Side-chain changes in a minibinder against an RNA pseudouridine synthase

The target is an RNA pseudouridine synthase from Planctomycetia.

Target sequence: MTQAPAGVPSLEAEVKAYIKEKYAKPAGVYLGIPHRLDRPVSGVIVFCRNTKAAQRVHEQFQQHRVTKVYWALVEGTVADDAGEWRDFVRKVGDQARAEITAPDADGAKEALTAWRVLRRDADTTLLELTPKTGRMHQLRVQAAARGHPVVGDVLYGSTRPFGPAAELPRDRVIALHARRLAFEHPFRKVPVELEAPVPEYWPAT

Starting binder sequence: MDYDDDDLDVIILYWIPVADGRVKVRVLVDGRMYEFLLNLDDEKSIREFEEFLERVIREALERRRRRR

Here is the predicted structure of the unmutated complex.
């Protein structure tokens, strides 16, 4: 993260924010976390202890040198065994959601996800998802656009509950899990391969 | 910091939402698993999580120094 676009903190801004001990940082303290999961998503993520490590890992994400594998339980039956989702995705104004757009729409960014079916159940399908890009809510909006919303993902059209009951809609969890993460250690230059088991609130898989 | 300790520059977090606005974060450092209950909507909780991570890493470095 050597130089960020306007409106995104630069490396210098992140260092200064880290040093300002008198002020609470914004929610989702990102110094040291080169990538993030959506709030209702479970899985593995990395924390980098210093700015140099964070920058080098973040560069791998930007250069698409990181392998990210998700598991998603989606509604309905996905007919094909494998494929790719190619869309253009845009953030909807100031809302905390994204939409599929035409390629030439203002603010549209390409979203690419490889997928395959791991298991088909009566009303749901377990997918393995390998995103090649990291757009806002990418996997959630792409799955929903095919009529297969992630189970529990009410924001993108799911009608089925998932996980522990939540009193507030914003606290609901969804059936999307960051299963594996593979990258190069920023200093040792060796492969790092991480895998997280699904949380206990997932059905037996 | 010497070469042997740079594997502590990248820390693995397991992120498990708890359907009430909190996240159960499991942290693997130097072969030990720690757990922290993080409230993403509470700046104090976020600061406490950062302090927790610093403490866990410092303890790991201290353990390594004692073994040398």
């Amino acid at each position: 993260m050597t130089q960020a676009p306007a409106g995104v903190p630069s490396l210098e801004a992140e260092v200064k924010a880290y040093i300002k001990e008198k002020y609470a940082k914004p929610a989702g303290v990102y110094l040291g976390i080169p990538h993030r999961l959506d709030r209702p998503v479970s899985g593995v993520i990395v924390f980098c202890r210093n700015t140099k490590a964070a920058q080098r890992v973040h560069e791998q994400f930007q250069q698409h040198r990181v392998t990210k594998v998700y598991w998603a339980l989606v509604e309905g039956t996905v007919a094909d065994d494998a494929g790719e989702w190619r869309d253009f995705v845009r953030k909807v104004g100031d809302q905390a959601r994204a939409e599929i757009t035409a390629p030439d729409a203002d603010g549209a960014k390409e979203a690419l996800t490889a997928w395959r079916v791991l298991r088909r159940d009566a009303d749901t399908t377990l997918l393995e998802l390998t995103p090649k890009t990291g757009r806002m809510h990418q996997l959630r909006v792409q799955a929903a656009a095919r009529g297969h919303p992630v189970v529990g993902d009410v924001l993108y059209g799911s009608t089925r509950p998932f996980g522990p009951a939540a009193e507030l809609p914003r606290d609901r969890v969804i059936a999307l899990h960051a299963r594996r993460l593979a990258f190069e250690h920023p200093f040792r230059k060796v492969p790092v391969e991480l895998e997280a088991p699904v949380p206990e609130y997932w059905p037996a898989t | 910091m010497d070469y042997d300790d740079d594997d502590l520059d990248v820390i693995i977090l397991y992120w498990i939402p708890v359907a009430d606005g909190r996240v159960k974060v499991r942290v693997l450092v130097d072969g030990r698993m720690y757990e922290f209950l993080l409230n993403l909507d509470d700046e104090k909780s976020i600061r406490e999580f950062e302090e927790f991570l610093e403490r866990v890493i410092r303890e790991a470095l201290e353990r390594r120094r004692r073994r040398r």

All structures and outcomes here are computational predictions, not measurements.

Relative to the starting design, the mutant M1W+G21Y is predicted to be an equivalent binder. Trp1 only brushes the target's Arg188, much as Met1 brushed Arg49 and Asn50. The loop residue Gly21 makes a backbone hydrogen bond to the target's Asp171, whereas Tyr21 finds no lasting partner. The binder shifts, and its Pro17 gains a backbone hydrogen bond to the target's Tyr201, which may offset the loss.

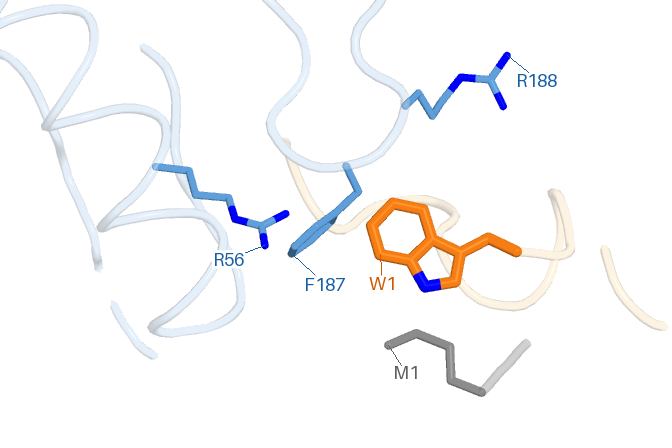
M1W near target Arg56, Phe187 and Arg188, with the old binder overlaid on the new pose; old side chains are gray, new ones orange and target residues blue. Dashes in these pictures mark polar contacts in a single prediction; the text follows the consensus of the predictions, so the two can differ.

As far as predicted binding goes, D9Q+P17Q is highly detrimental. Asp9, just before the binder's first strand, forms a salt bridge with the target's Arg49; neutral Gln9 loses this but keeps the hydrogen bonds. At the strand's far end, Pro17 rests against the target's Val41, Ser42 and Val173. Gln17 retains only Val173 of these, adding a hydrogen bond to the Asp171 backbone, and the binder shifts. A flexible amide may fit this partly nonpolar spot poorly, though either mutation could be responsible.

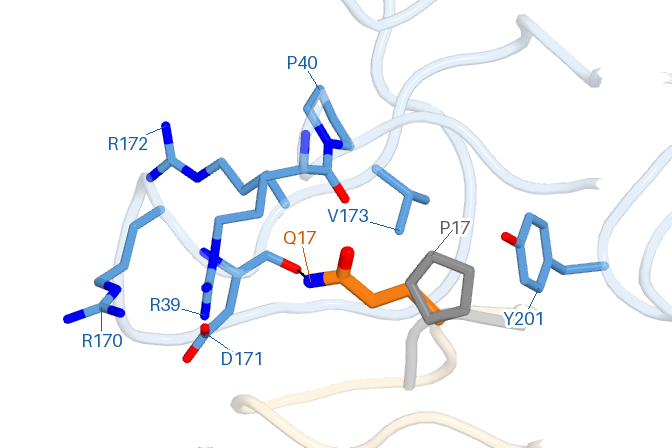
P17Q with target Pro40, Asp171, Val173 and Tyr201.

Here M1S+I57V keeps predicted binding steady. Ser1 gives up the faint contacts of Met1, and Val57, in the second helix, lies against the target's Arg49 as isoleucine does. The extra carbon of isoleucine appears unnecessary.

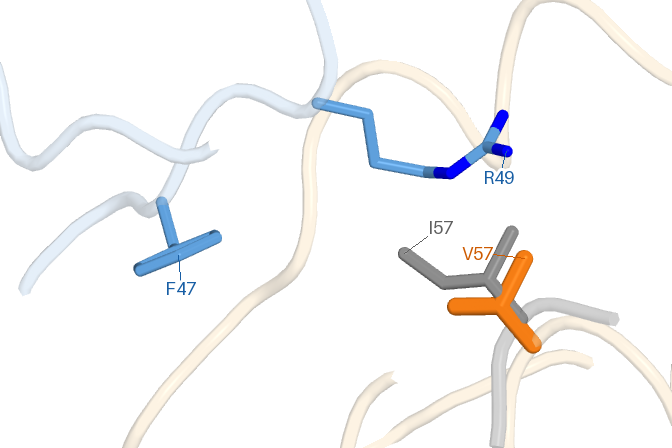
I57V beside target Phe47 and Arg49.

It seems that L53Q+L61R, placed in the starting design, is inconsequential for modelled binding. Leu53 in the second helix leans on the target's Phe47, which polar Gln53 only grazes, and Arg61 loses the marginal contact of Leu61 with the target's Arg49. The binder settles differently, with its Val10 now against the target's Phe187. Neither leucine looks essential.

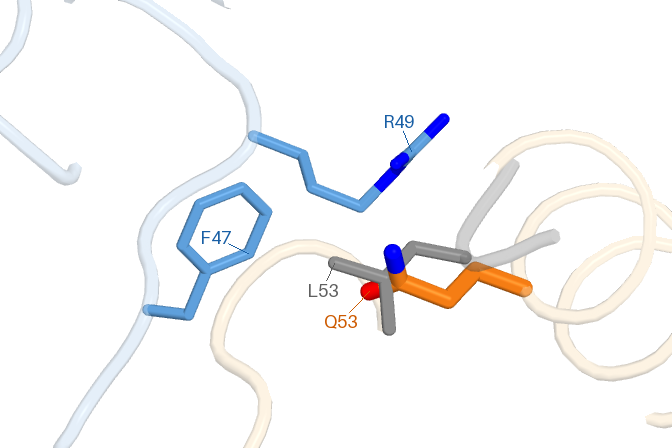
L53Q beside target Phe47 and Arg49.

The D6S+L8R mutant is expected to keep the affinity of the starting design. In the first helix, Asp6 contacts the target's His185 and Phe187 and pairs with Arg188, all of which Ser6 gives up. However, Arg8 makes a backbone hydrogen bond to the target's Arg49, which Leu8 hardly reaches, and the binder's Asp7 takes over bonding to His185. This acidic segment seems able to exchange partners at little cost.

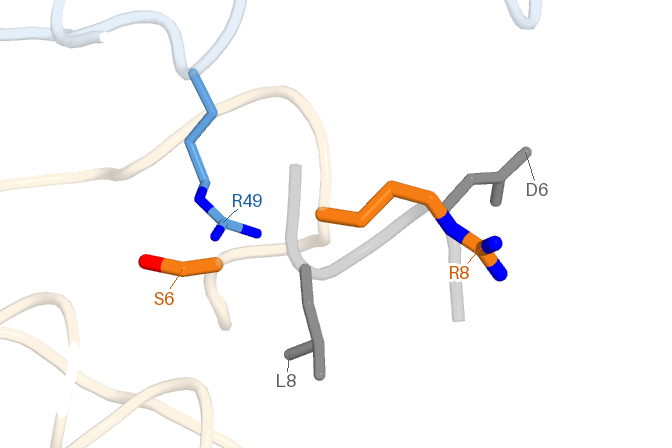
D6S+L8R near target Arg49, with the old binder overlaid on the new pose.

For P17E+E43I, computed binding is far weaker than that of the starting design. The model cannot place this mutant reliably, so its contacts are unknown. Glu43 in the second helix has no stable target partner to lose, whereas Glu17 would put a charge where proline meets the target's Val41 and Val173, near the acidic Asp171. That is a plausible but unproven cause.

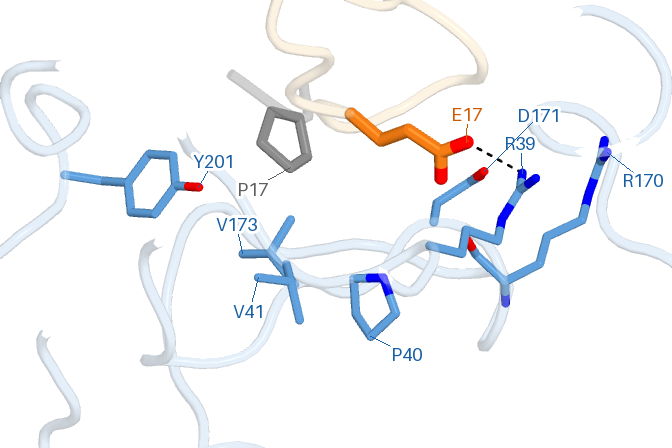
P17E with target Val41, Asp171 and Val173.

Relative to the starting design, I11Y+R47W is predicted to be a much poorer binder, again with no dependable placement. Ile11 pairs its backbone with the target's Phe47 and lies against that residue, helping to join the binder's strand to a target strand. A bulky tyrosine might disrupt this pairing. The binder's Arg47 has no steady target contact, but tryptophan there could also contribute.

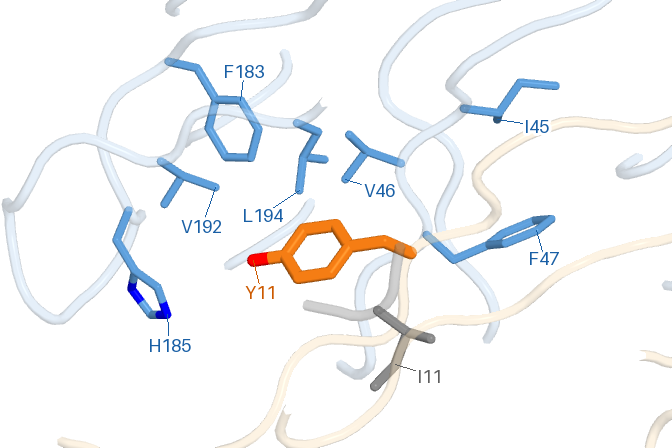
I11Y with target Ile45, Val46, Phe47 and Phe183.

In terms of predicted binding, D9Y+E50D is severely detrimental. Tyr9 merely rests on the target's Arg49, losing the backbone pairing and salt bridge there, along with the contacts to Asn50 and Phe187. Asp50 in the second helix touches the target's Ile19, where Glu50 has no regular partner, and the binder shifts. The ring may be too large for position 9, although aspartate, a poor helix former, could share the blame.

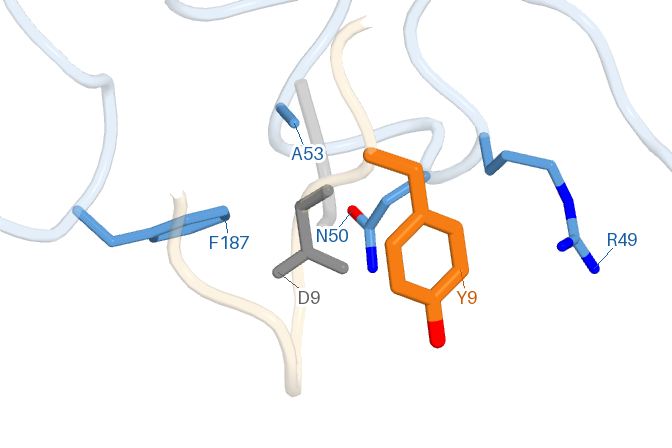
D9Y among target Arg49, Asn50, Ala53 and Phe187.

Here D5H+D9G lowers predicted binding. His5 reaches the target's Phe187, whereas Asp5 has no persistent contact. Gly9 preserves the backbone pairing with the target's Arg49 but loses the salt bridge and the contacts with Asn50 and Phe187, and the binder moves. Glycine may leave the entry to the strand too flexible.

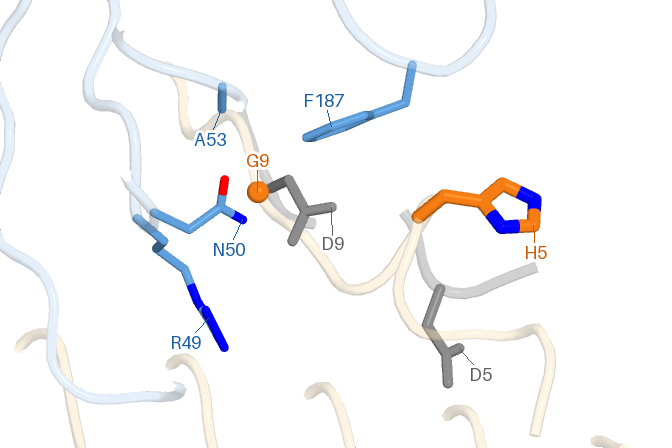
D5H+D9G near target Arg49, Asn50 and Phe187.

It seems that D9S+I57V is favorable to modelled binding. Ser9 loses the salt bridge and the bond to the target's Asn50, but keeps both the backbone pairing with Arg49 and the contact with Phe187. The binder's Asp5 now supplies a salt bridge to Arg49, against which Val57 still rests. Since I57V was neutral alongside M1S, serine is the likelier contributor, though it is never tested alone. Position 9 appears to suit a compact polar side chain without needing a charge. Both mutations are carried forward as the best design so far.

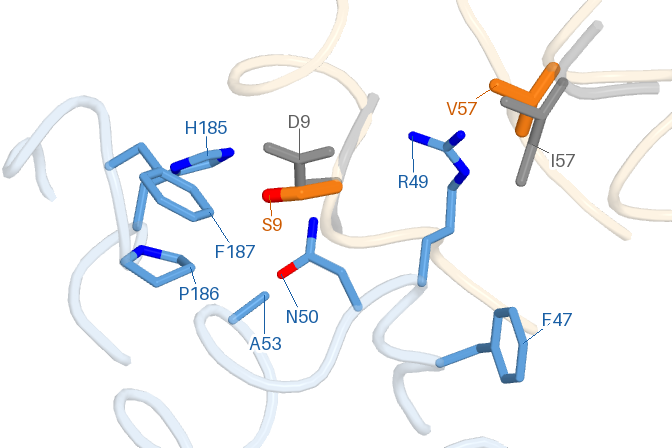
D9S+I57V with target Phe47, Arg49, Asn50 and Phe187.

The D6S+Y14A mutant is expected to lose much affinity compared with the best design so far. Tyr14, midway along the first strand, covers the target's Val44 and Ala196, while Ala14 scarcely reaches Gly43 and Ala196. Ser6 loses the contact of Asp6 with the target's Phe187, and the binder shifts. D6S was tolerated earlier, so uncovering this nonpolar patch is the more probable cause.

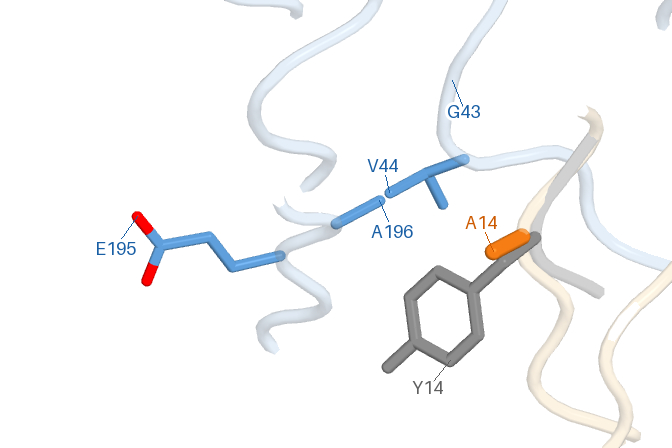
Y14A beside target Gly43, Val44 and Ala196.

The computed binding of V18Q+E50L is stronger than that of the best design so far. Leu50 nestles against Val15 and Tyr18 on a target helix, where glutamate makes no lasting contact. Gln18, in a binder loop, only skims the target's Pro164 and Val173, while Val18 has no steady partner. Burying leucine against a hydrophobic surface is the more natural explanation, although the mutations are not separated. Both are retained.

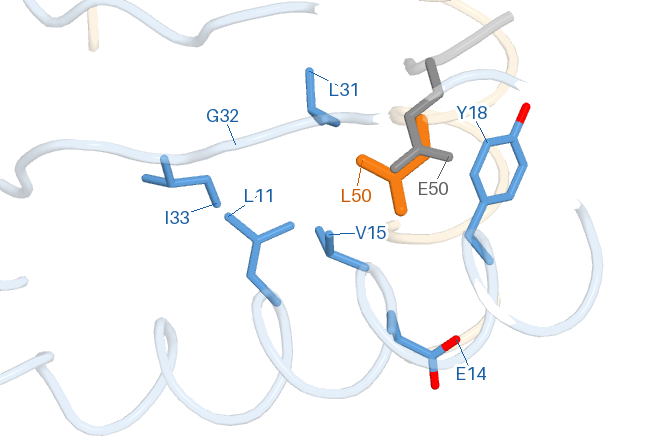
E50L facing target Leu11, Glu14, Val15 and Tyr18.

Relative to this updated design, D20N+E54D is predicted to bind equally well. Asp20 only grazes the target's Asp171, whereas the neutral loop residue Asn20 touches Ala166 and hydrogen bonds to the backbones of Glu167 and Asp171. Asp54 trades the hydrogen bond of Glu54 with the target's Tyr18 for a contact with Val29 and a salt bridge to Arg49. The binder's Asp5 loses its own bonds to Arg49, so gains and losses may cancel.

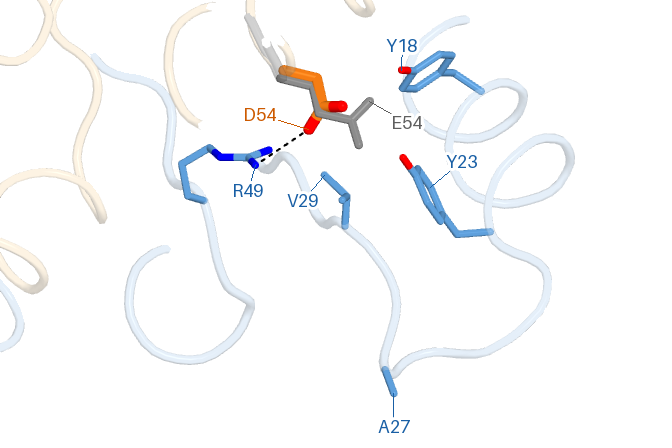
E54D with target Tyr18, Val29 and Arg49.

As far as predicted binding goes, Y14S+L61V is detrimental. Like alanine, Ser14 is too short to cover the target's Val44 and only brushes Gly43 and Ala196. Val61 loses just a faint contact with the target's Arg49, and Leu61 was replaced earlier without evident cost, which again points to position 14.

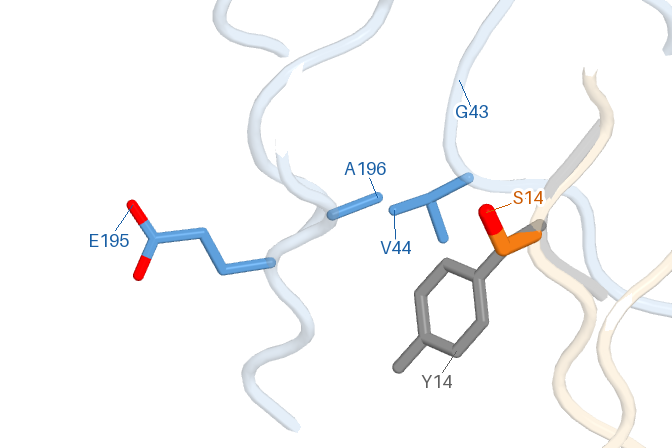
Y14S beside target Gly43, Val44 and Ala196.

Here I11L+I12L leaves modelled binding unchanged. Leu11 preserves the backbone pairing with the target's Phe47 and the contact with Arg49. Leu12 extends beyond Leu194, the partner of Ile12, to the target's Val46, Phe183 and Val192, while the binder's Val10 loses Val46 and Asp5 releases Arg49. Either aliphatic side chain seems to serve at these strand positions.

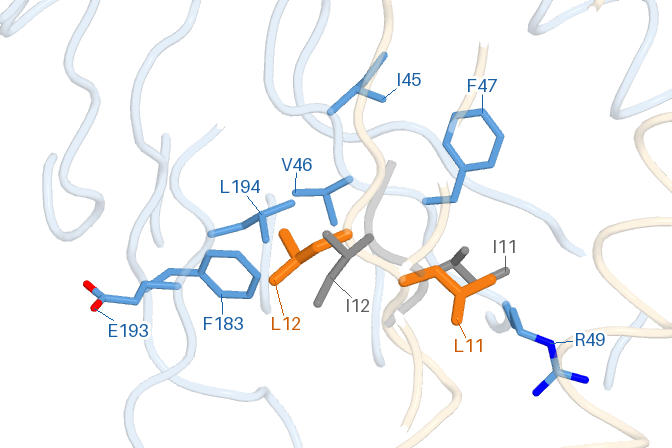
I11L+I12L with target Val46, Phe47, Arg49, Phe183 and Leu194.

Placed in the best design so far, Y14M+L53F seems inconsequential for predicted binding. Met14 loses the target's Val44 but keeps Ala196 and adds Pro197, suggesting that position 14 needs hydrophobic bulk more than an aromatic ring. Phe53 retains the contact of leucine with the target's Phe47 and also reaches Leu31, without a net benefit.

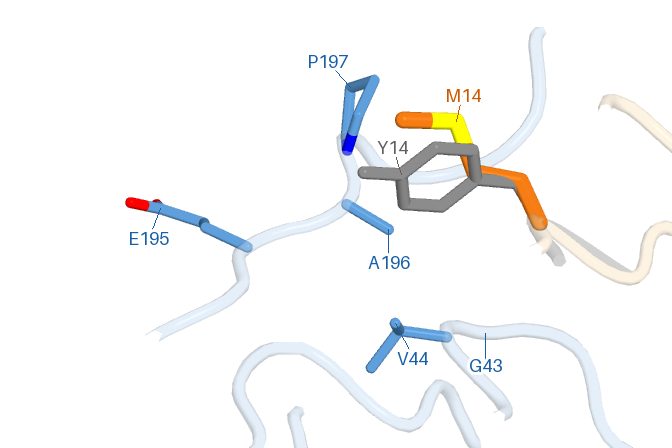
Y14M with target Val44, Ala196 and Pro197.

The D20N+L40I mutant is expected to keep the affinity of the best design so far. Asn20 again bonds to the target backbone at Glu167 and Asp171, and Ile40, in a loop, meets the target's Met1 and Arg39, where Leu40 only skims Arg39. Perhaps offsetting this, the binder's Gly21 loses its bond to Asp171, and its Asp41 loses a salt bridge with Arg170.

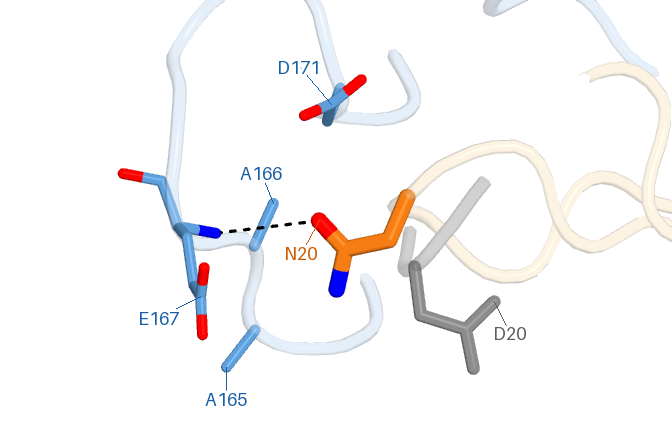
D20N near target Ala166, Glu167 and Asp171.

The best design overall carries D9S+V18Q+E50L+I57V and is predicted, with a confidently modelled interface, to bind better than the starting design.

Final binder sequence: MDYDDDDLSVIILYWIPQADGRVKVRVLVDGRMYEFLLNLDDEKSIREFLEFLERVVREALERRRRRR

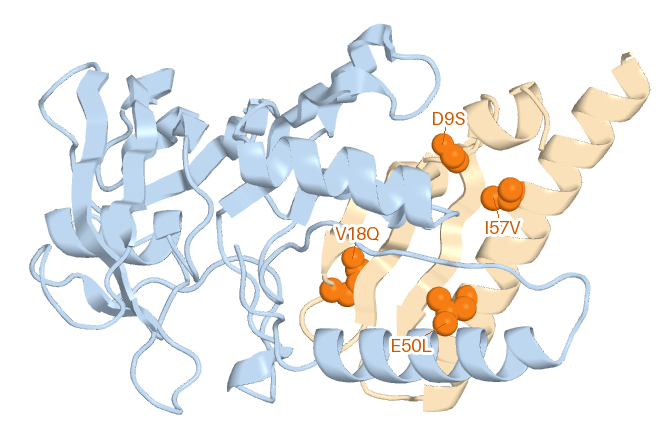
The whole final complex, with the target pale blue, the binder pale orange and side chains that differ from the start as orange spheres.

The predictions favor a binder whose first strand extends a target sheet, with the backbones of Ser9, Ile11, Leu13 and Trp15 paired to the target's Arg49, Phe47, Ile45 and Gly43. Along this strand they favor a small polar residue at position 9, isoleucine or leucine at 11 and 12, a large hydrophobic side chain at 14 near the target's Ala196, and proline at 17. On the second helix, leucine at 50 appears to suit the target's Val15 and Tyr18, while positions 53, 54 and 57 tolerate some variation. Extra contacts from loop position 20 bring no net predicted gain.

Although each was tested with a second mutation, the choices that the predictions disfavor are glycine, glutamine or tyrosine at position 9, tyrosine at 11, alanine or serine at 14, and glutamine or glutamate at 17.